# Refining a minibinder against a Gordonia DUF1801 protein

The target is the DUF1801 domain-containing protein from Gordonia sp. X0973.

Target sequence: MAKTRPTGESVTDFIASIANARRRADTSTAVEMFRSVTGARPEMWGPSIIGFGRNPYTTADGAEHDWFTVGLSPRRQALTLYGISEAAHADLLDRLGPHTTGKGCLYVKNLADVDEEVLRRLVEISWRENDDAATTT

Starting binder: QVNIDALTDEELFLYYIRIGDDAGDRLEREHPGMSPFNVEKIIQIVAHEKYEQVDAEIDRIEAARAQ

A model of the two together, with the target as the first chain:
């Protein structure tokens, strides 16, 4: 059921394994941005998520499980950014450049096409909002 | 049933988005009393696991065609 968890595998090796050169470069750039903004060490979660921080969640049976605070995953169709709060930051999203939003995540096809400073702000705000939510009940 | 082999890249991208959104809608419906923070984390897990399955299937299809 909860198959996605910290693996201890190398983030550097994972990035090097990405076949598509643009996706590989974008992933490397995004990891450095997330590290810089969050101050957290990147960690592999399952086979393909690079996560930052820890925000546990609770399933309906009362069990508590680890999860990351913000994260990213290079997918075939896009670079997926997890934990980005879309509803509270529509103004920033309007300024970001090409992206698509989904529940709980943000999709970017080419990182070079978005405004880096806007993305940094989105990550920073999302990091702080998620951290505040995890520390308050 | 979705035939991933028949989808264009754009259709596959829309399929990815729909998987995540459908999972999120279901979880919000099934867990109306759960904190939004918890629901969001569960949505990310469910959507990501489905994305891994789709990517793996595409890899299998492409490997078979290369032989």
């Amino acid at each position: 059921m909860a198959k996605t968890r910290p693996t201890g595998e190398s983030v550097t090796d994972f990035i090097a394994s990405i076949a598509n050169a643009r996706r590989r470069a974008d992933t490397s750039t995004a990891v450095e941005m997330f590290r810089s903004v969050t101050g957290a060490r990147p960690e592999m979660w399952g086979p393909s998520i690079i996560g930052f921080g820890r925000n546990p969640y609770t399933t309906a049976d009362g069990a508590e499980h680890d999860w990351f605070t913000v994260g990213l995953s290079p997918r075939r169709q896009a670079l997926t950014l997890y934990g980005i709060s879309e509803a509270a930051h529509a103004d920033l999203l309007d300024r970001l450049g090409p992206h698509t939003t989904g529940k709980g995540c943000l999709y970017v096809k080419n990182l070079a096409d978005v405004d880096e400073e806007v993305l940094r702000r989105l990550v920073e705000i999302s990091w702080r909002e998620n951290d505040d939510a995890a520390t308050t009940t | 049933q979705v035939n991933i082999d028949a989808l264009t890249d754009e259709e596959l991208f829309l399929y990815y988005i729909r998987i995540g959104d459908d999972a999120g809608d279901r979880l919000e419906r099934e867990h109306p009393g759960m904190s939004p923070f918890n629901v969001e984390k569960i949505i990310q897990i469910v959507a990501h696991e489905k994305y891994e399955q789709v990517d793996a299937e595409i890899d299998r299809i492409e490997a078979a065609r290369a032989q």

All structures and binding outcomes here are computed predictions, not experimental measurements.

## D9Y+Q44N

The binder bearing D9Y+Q44N is predicted to underperform the starting design, our first reference. Binder Asp9 only grazes target Gln77, but Gln44, in the second helix, hydrogen-bonds to target Trp67 and the Gly104 backbone and rests against Tyr82. The mutant cannot be placed reliably on the target. Asparagine may be too short to span those partners, although the new tyrosine could share the blame.

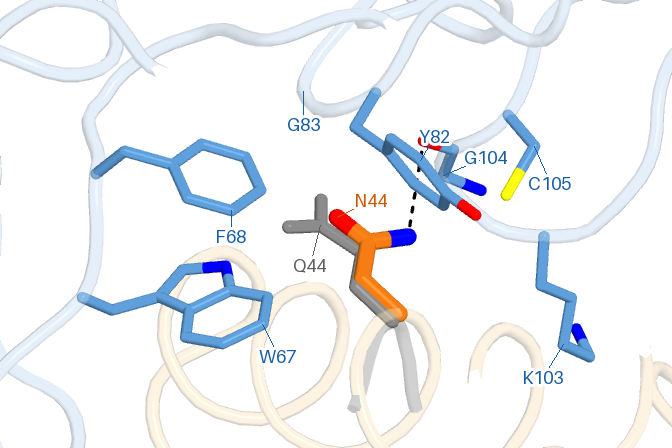
Q44N near target Trp67, Tyr82 and Gly104, with the old side chain gray, the new one orange and target residues blue. Each close-up shows one of several predicted models, with close polar atoms joined by dashes; a bond that most other predictions lack is treated as absent in the text.

## Y16R+E40D

Predicted affinity after Y16R+E40D is about unchanged, so the reference stays. In the binder's first helix, Arg16 lies against target Gln77 as the tyrosine does and adds a hydrogen bond. In the second, Asp40 gives up the glutamate's contact with target Gly104. Gains and losses may cancel.

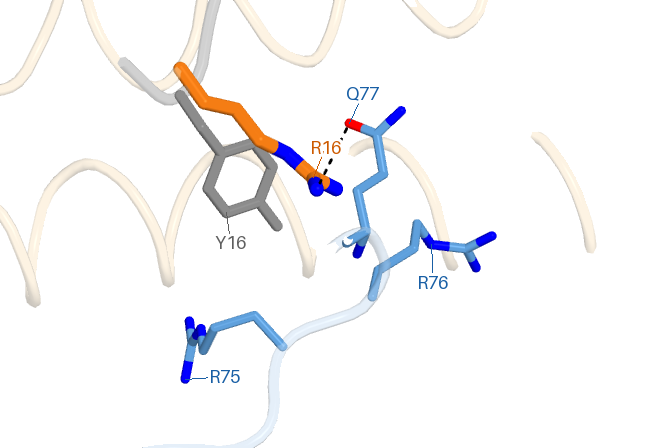
Y16R beside target Arg75, Arg76 and Gln77.

## I17V

The I17V mutant is modelled as binding more strongly and becomes the reference. Both side chains sit in the first helix against target Thr100 and Tyr107, while binder Gln44 stops packing against target Trp67. Valine, one carbon smaller, may fit more easily, but the contacts do not explain the gain.

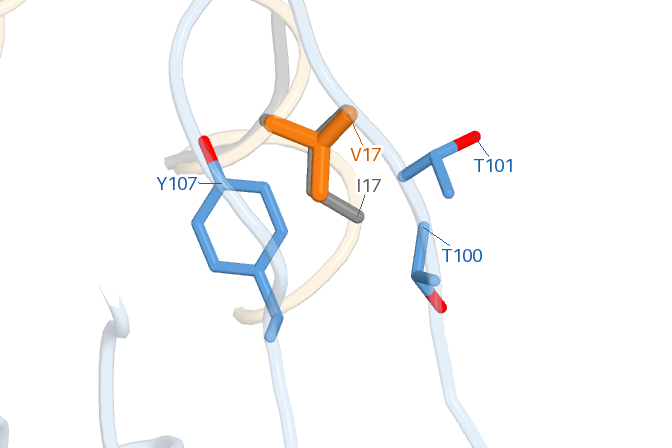
I17V next to target Thr100, Thr101 and Tyr107.

## F37N+H48D

With F37N+H48D on the binder, computed affinity falls far below the reference, and no dependable binding mode emerges. Beforehand, binder Phe37 touches target Asn55, and binder His48 hydrogen-bonds to target Ser48 and Tyr82 while leaning on Ile49. A short, charged aspartate plausibly cannot replace a ring that both packs and hydrogen-bonds, though the pair does not separate the two mutations.

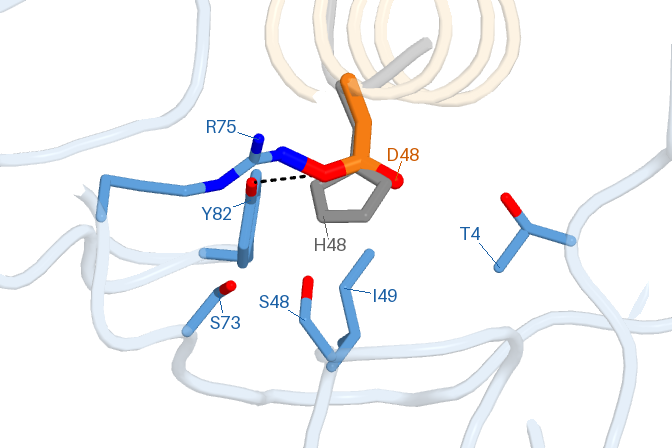
H48D among target Ser48, Ile49, Arg75 and Tyr82.

## E10Y+F13Y

The E10Y+F13Y mutant is expected to bind far less tightly than the reference. Binder Glu10 forms a salt bridge with target Lys109, and binder Phe13 nestles among target Gln77, Ala78, Thr100, Tyr107 and Lys109. Removing the charge or burying a hydroxyl could each be costly, but the mutant's placement is too uncertain to tell.

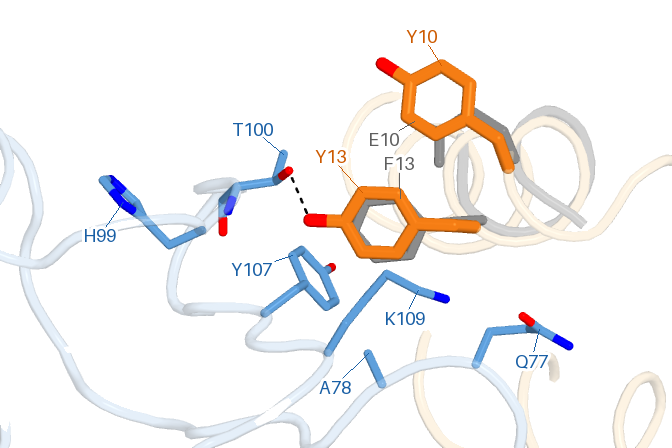
E10Y+F13Y near target Gln77, Thr100, Tyr107 and Lys109.

## E49Q+Y51W

For E49Q+Y51W, predicted binding deteriorates sharply relative to the reference. Binder Glu49 only brushes the target's N-terminus, whereas binder Tyr51 lies against target Arg75 and Tyr107 and hydrogen-bonds to the latter. Tryptophan may be too bulky here, a tentative reading given the second mutation and the lack of a trustworthy complex.

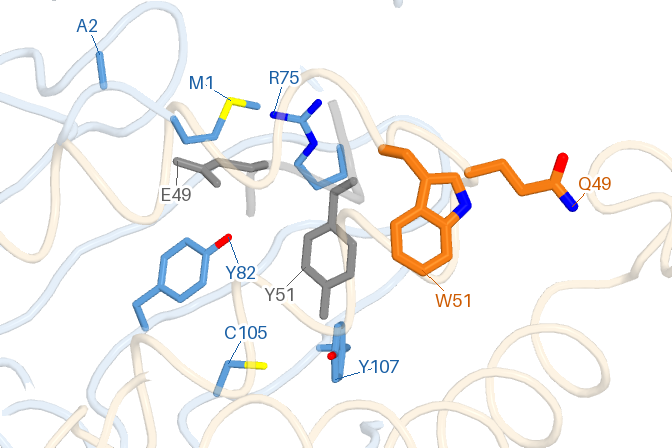
E49Q+Y51W laid onto the reference pose, with target Met1, Ala2, Arg75 and Tyr107.

## F37N+N38S

The binder bearing F37N+N38S is predicted to outperform the reference, and both mutations are carried forward. At the start of the second helix, Asn37 trades the phenylalanine's packing against target Asn55 for a hydrogen bond to the backbone of target Pro56. Binder Ser38 preserves the bond to the backbone of target Thr58.

Small polar side chains seem to suit this accessible stretch of backbone, though neither mutation can claim the gain alone. The result also points to H48D as the likelier problem in F37N+H48D.

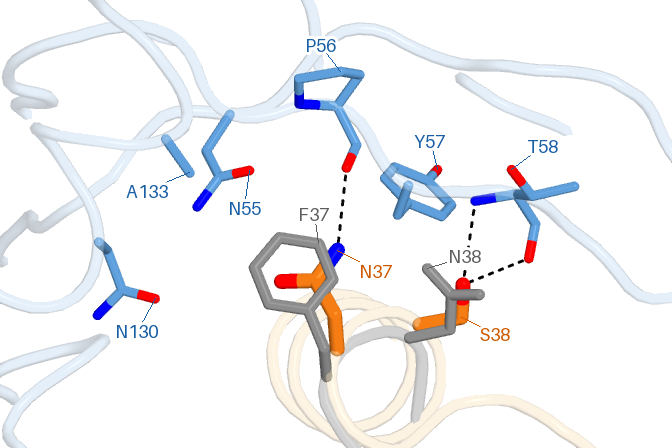
F37N+N38S along target Asn55, Pro56, Tyr57 and Thr58.

## F13M+I45V

Computed affinity after F13M+I45V is reduced. Binder Met13 keeps most of the phenylalanine's partners but misses target Lys109, and Val45 in the second helix still meets target Tyr57 and Trp67. Binder Tyr16 and Val17 also lose contacts, suggesting that the first helix sits less well, through either mutation.

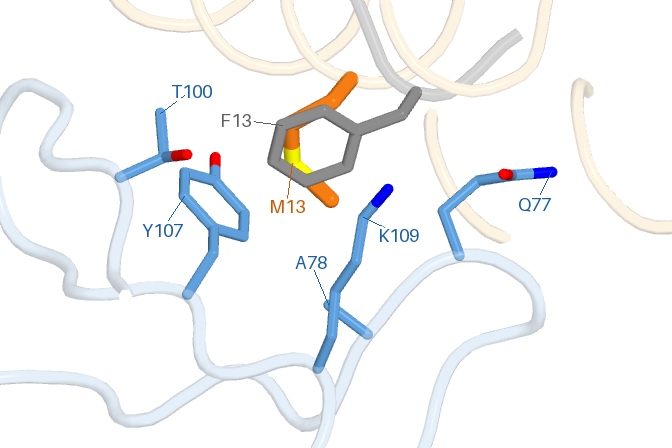
F13M among target Gln77, Ala78, Thr100, Tyr107 and Lys109.

## E52Q+D55E

In the prediction, E52Q+D55E seems to bind less strongly than the reference. Binder Gln52 touches target Pro47 in place of the glutamate's hydrogen bond to target Ser48. Binder Glu55 holds on to target Arg76 but loses the aspartate's salt bridge to Arg75. Either loss could matter, and the second shows that conserving a charge need not conserve a salt bridge.

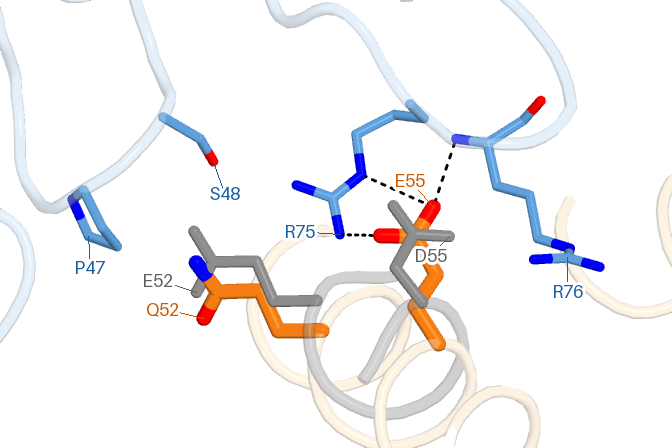
E52Q+D55E beside target Pro47, Ser48, Arg75 and Arg76.

## F13L

With F13L on the binder, modelled affinity decreases relative to the reference. Leucine retains target Tyr107 and Lys109 but no longer reaches Gln77, Ala78 or Thr100. Hydrophobicity alone appears insufficient at this position, where shape probably decides how much of the patch is covered.

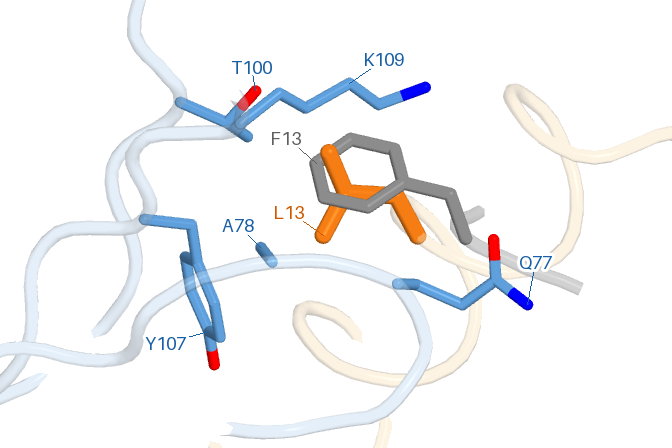
F13L with target Gln77, Ala78, Thr100, Tyr107 and Lys109.

## K41R

The K41R mutant is expected to bind far less tightly than the reference. Like lysine, arginine extends from the second helix over target Asn55, Tyr57 and Trp67, and it adds a hydrogen bond to target Asn130. However, binder Asn37 and Tyr16 lose their hydrogen bonds to target Pro56 and Tyr107, respectively. Accommodating the broad guanidinium group may shift the binder at a cost that the new bond cannot repay.

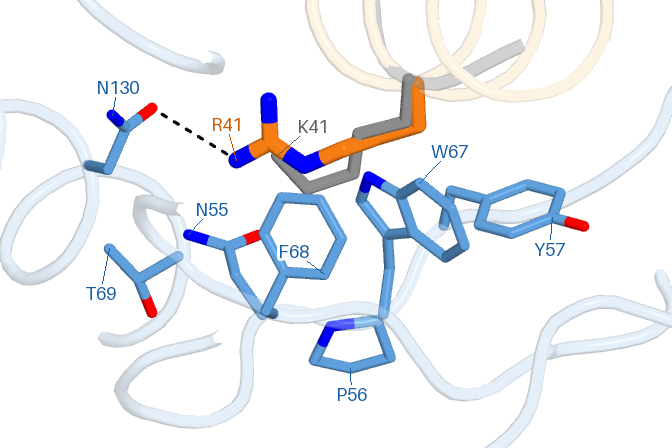
K41R near target Asn55, Tyr57, Trp67 and Asn130.

## H48Y

For H48Y, computed binding deteriorates relative to the reference. The tyrosine rests on target Pro47, Ser48 and Ile49 but forfeits the histidine's hydrogen bonds to target Ser48 and Tyr82, along with its packing against Arg75 and Tyr82. Histidine's compact ring, with two nitrogens, probably bridges this site in a way that neither tyrosine nor aspartate can.

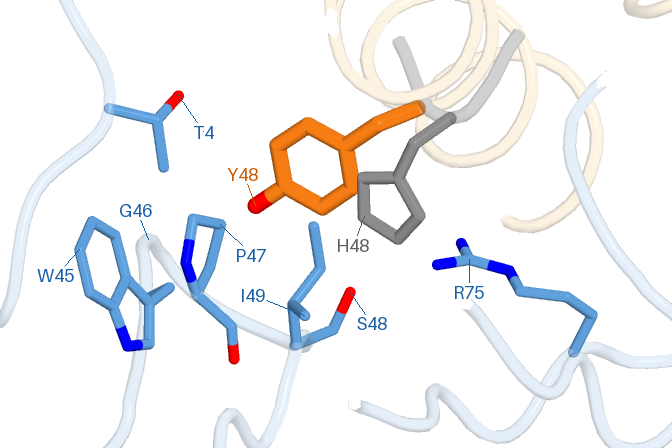
H48Y beside target Pro47, Ser48, Ile49 and Arg75.

## G20L

The binder bearing G20L is predicted to underperform the reference. Gly20, in the first helix, lies just within reach of target Lys103 and Tyr107, yet leucine finds no lasting contact. Binder Leu12 slips off target Gln77, and binder Phe13 off target Thr100 and Lys109, so the added bulk may displace the helix.

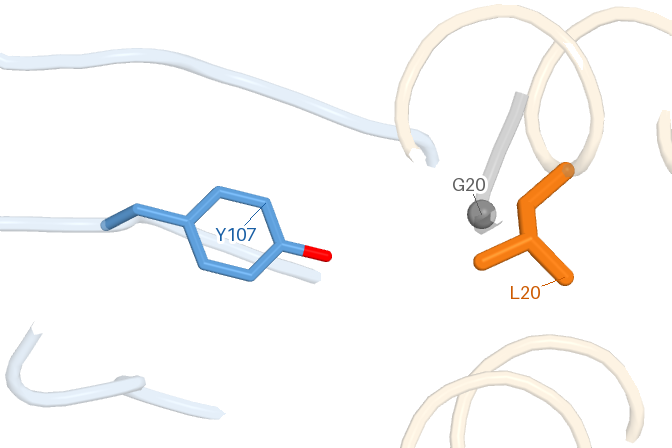
G20L near target Tyr107.

## V17I

Predicted affinity after V17I is greatly reduced. The restored isoleucine touches target Thr100 and Tyr107 just as valine does, but binder Tyr16 loses contacts with target Arg75 and Tyr107, and binder His48 loses its bond to target Ser48. Valine is now favored in two backgrounds, which strengthens the inference that space here is tight.

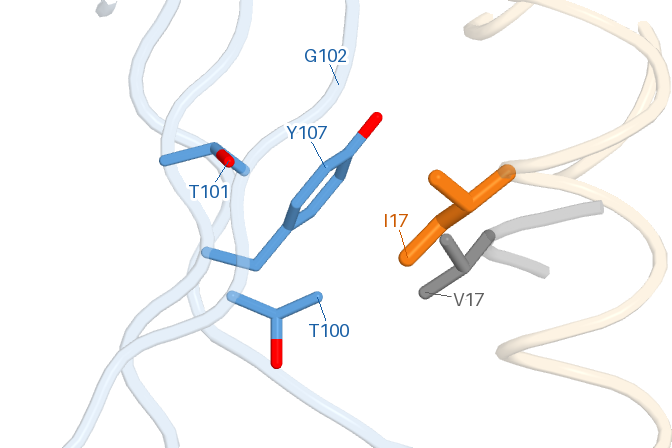
V17I beside target Thr100, Gly102 and Tyr107.

## I19L

The I19L mutant is modelled as binding far less strongly than the reference. Neither residue makes sustained contact with the target, so direct interactions offer no explanation. Binder Leu12 and Tyr16 both lose their packing against target Gln77, hinting that binder Ile19 helps position the first helix.

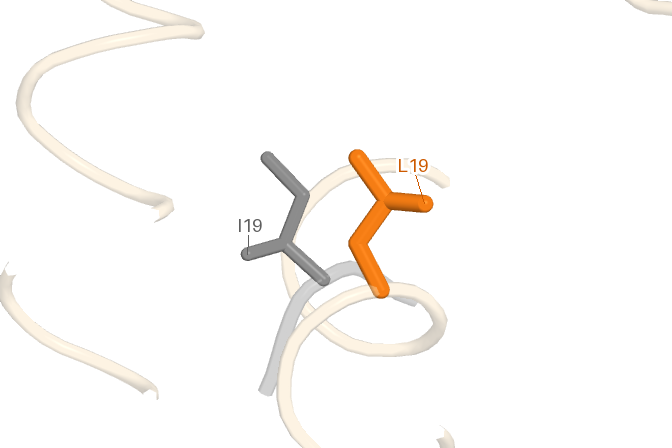
I19L, with no target residue close enough to be drawn.

## E28Y+I45L

With E28Y+I45L on the binder, computed affinity drops steeply relative to the reference, and the bound arrangement becomes uncertain. E28Y removes the charge that pairs with target Lys103, while I45L changes the branching of a side chain lying on target Tyr57 and Trp67. Either could be responsible.

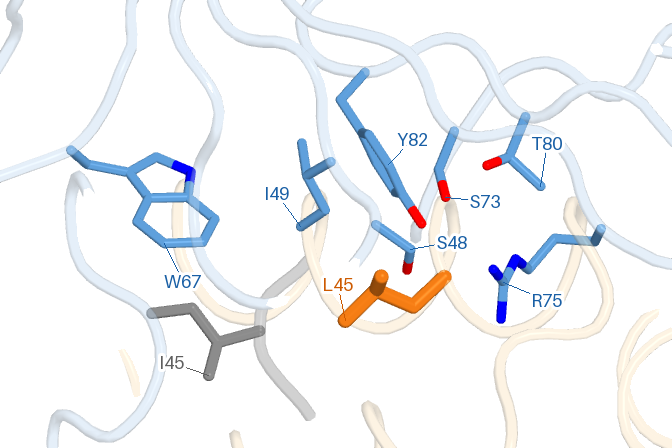
I45L laid onto the reference pose, near target Ile49, Trp67 and Tyr82.

## Y51M

The Y51M mutant is expected to bind more tightly and becomes the reference. Methionine keeps target Arg75 and Tyr107 as packing partners, giving up Thr80, Tyr82, Cys105 and the hydrogen bond to Tyr107. Elsewhere, binder Asp21 settles against target Gly102 and Lys103, and binder Met34 against target Thr59.

A slimmer, flexible side chain may let the rest of the binder seat better, which would also fit the poor prediction for the pair containing Y51W.

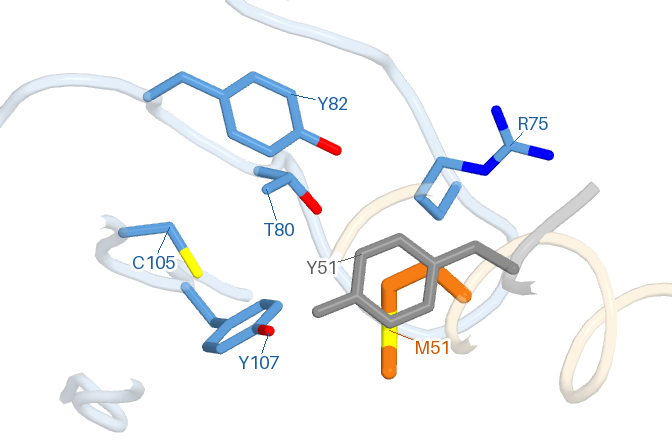
Y51M among target Arg75, Thr80, Tyr82, Cys105 and Tyr107.

## F13I+I58L

For F13I+I58L, predicted binding improves on the reference, and both mutations are kept. Binder Ile13 covers target Gln77, Thr100 and Tyr107 but not Ala78, while binder Leu58 keeps target Arg76 and releases Gln77. Binder Asp9 and Leu12 now close around target Gln77, and binder Tyr16 hydrogen-bonds to it.

Position 13 evidently need not be aromatic. Isoleucine retains partners that leucine loses there, but I58L and the newer Met51 background prevent a clean comparison.

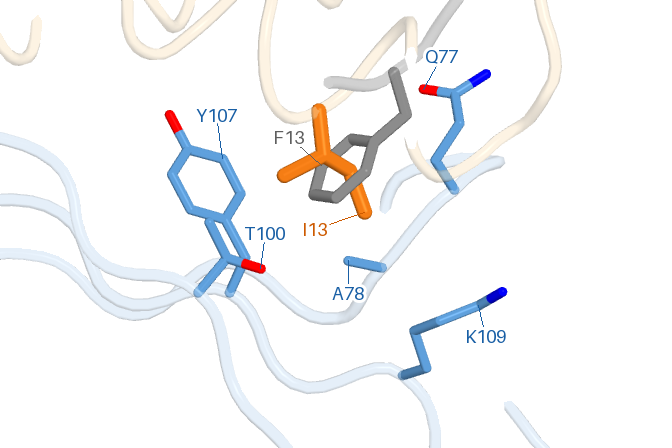
F13I among target Gln77, Ala78, Thr100 and Tyr107.

## I43V

The binder bearing I43V is predicted to perform like the reference and is not adopted. Both side chains reach from the second helix to target Lys103, whose salt bridge passes from binder Asp25 to Glu28. The flexible lysine seems able to accommodate the change.

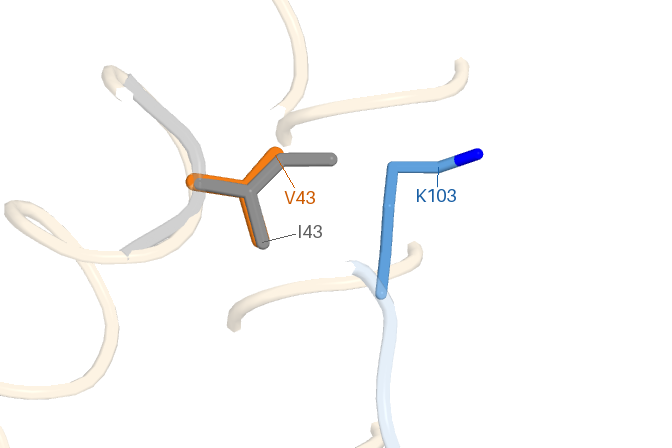
I43V beside target Lys103.

## The final design

The best design carries F13I+I17V+F37N+N38S+Y51M+I58L. It is predicted to bind far better than the starting binder, with a confidently modelled interface.

Final binder: QVNIDALTDEELILYYVRIGDDAGDRLEREHPGMSPNSVEKIIQIVAHEKMEQVDAELDRIEAARAQ

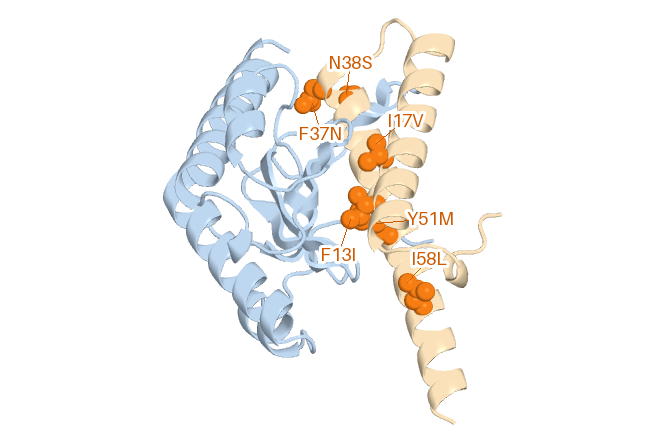
The final complex, with the target pale blue, the binder pale orange and side chains that differ from the start as orange spheres.

## What this target wants from a binder

The predictions favor a second helix that combines packing with well-placed polar groups. Binder Lys41, Ile42 and Ile45 cover the aromatic patch formed by target Tyr57 and Trp67. Binder Gln44 links target Trp67 to Gly104, and binder His48 links target Ser48 to Tyr82. At one end, the small polar pair Asn37 and Ser38 bonds to the target's backbone. At the other, binder Asp55, Asp59 and Glu62 pair with target Arg75 and Arg76.

Around target Tyr107, the predictions favor modestly sized hydrophobic residues on the binder: Val17, Met51 and, together with Leu58, Ile13. The first helix also wraps target Gln77 and offers an acidic partner to target Lys103.

On the binder, they disfavor extra bulk at positions 17, 20, 41 and 48, and leucine at 13 or 19. Paired mutants also caution against shortening Gln44, replacing Ile45, enlarging position 51 or altering Glu52 and Asp55. Conservative swaps deserve care throughout, since even K41R and I19L carry large predicted costs.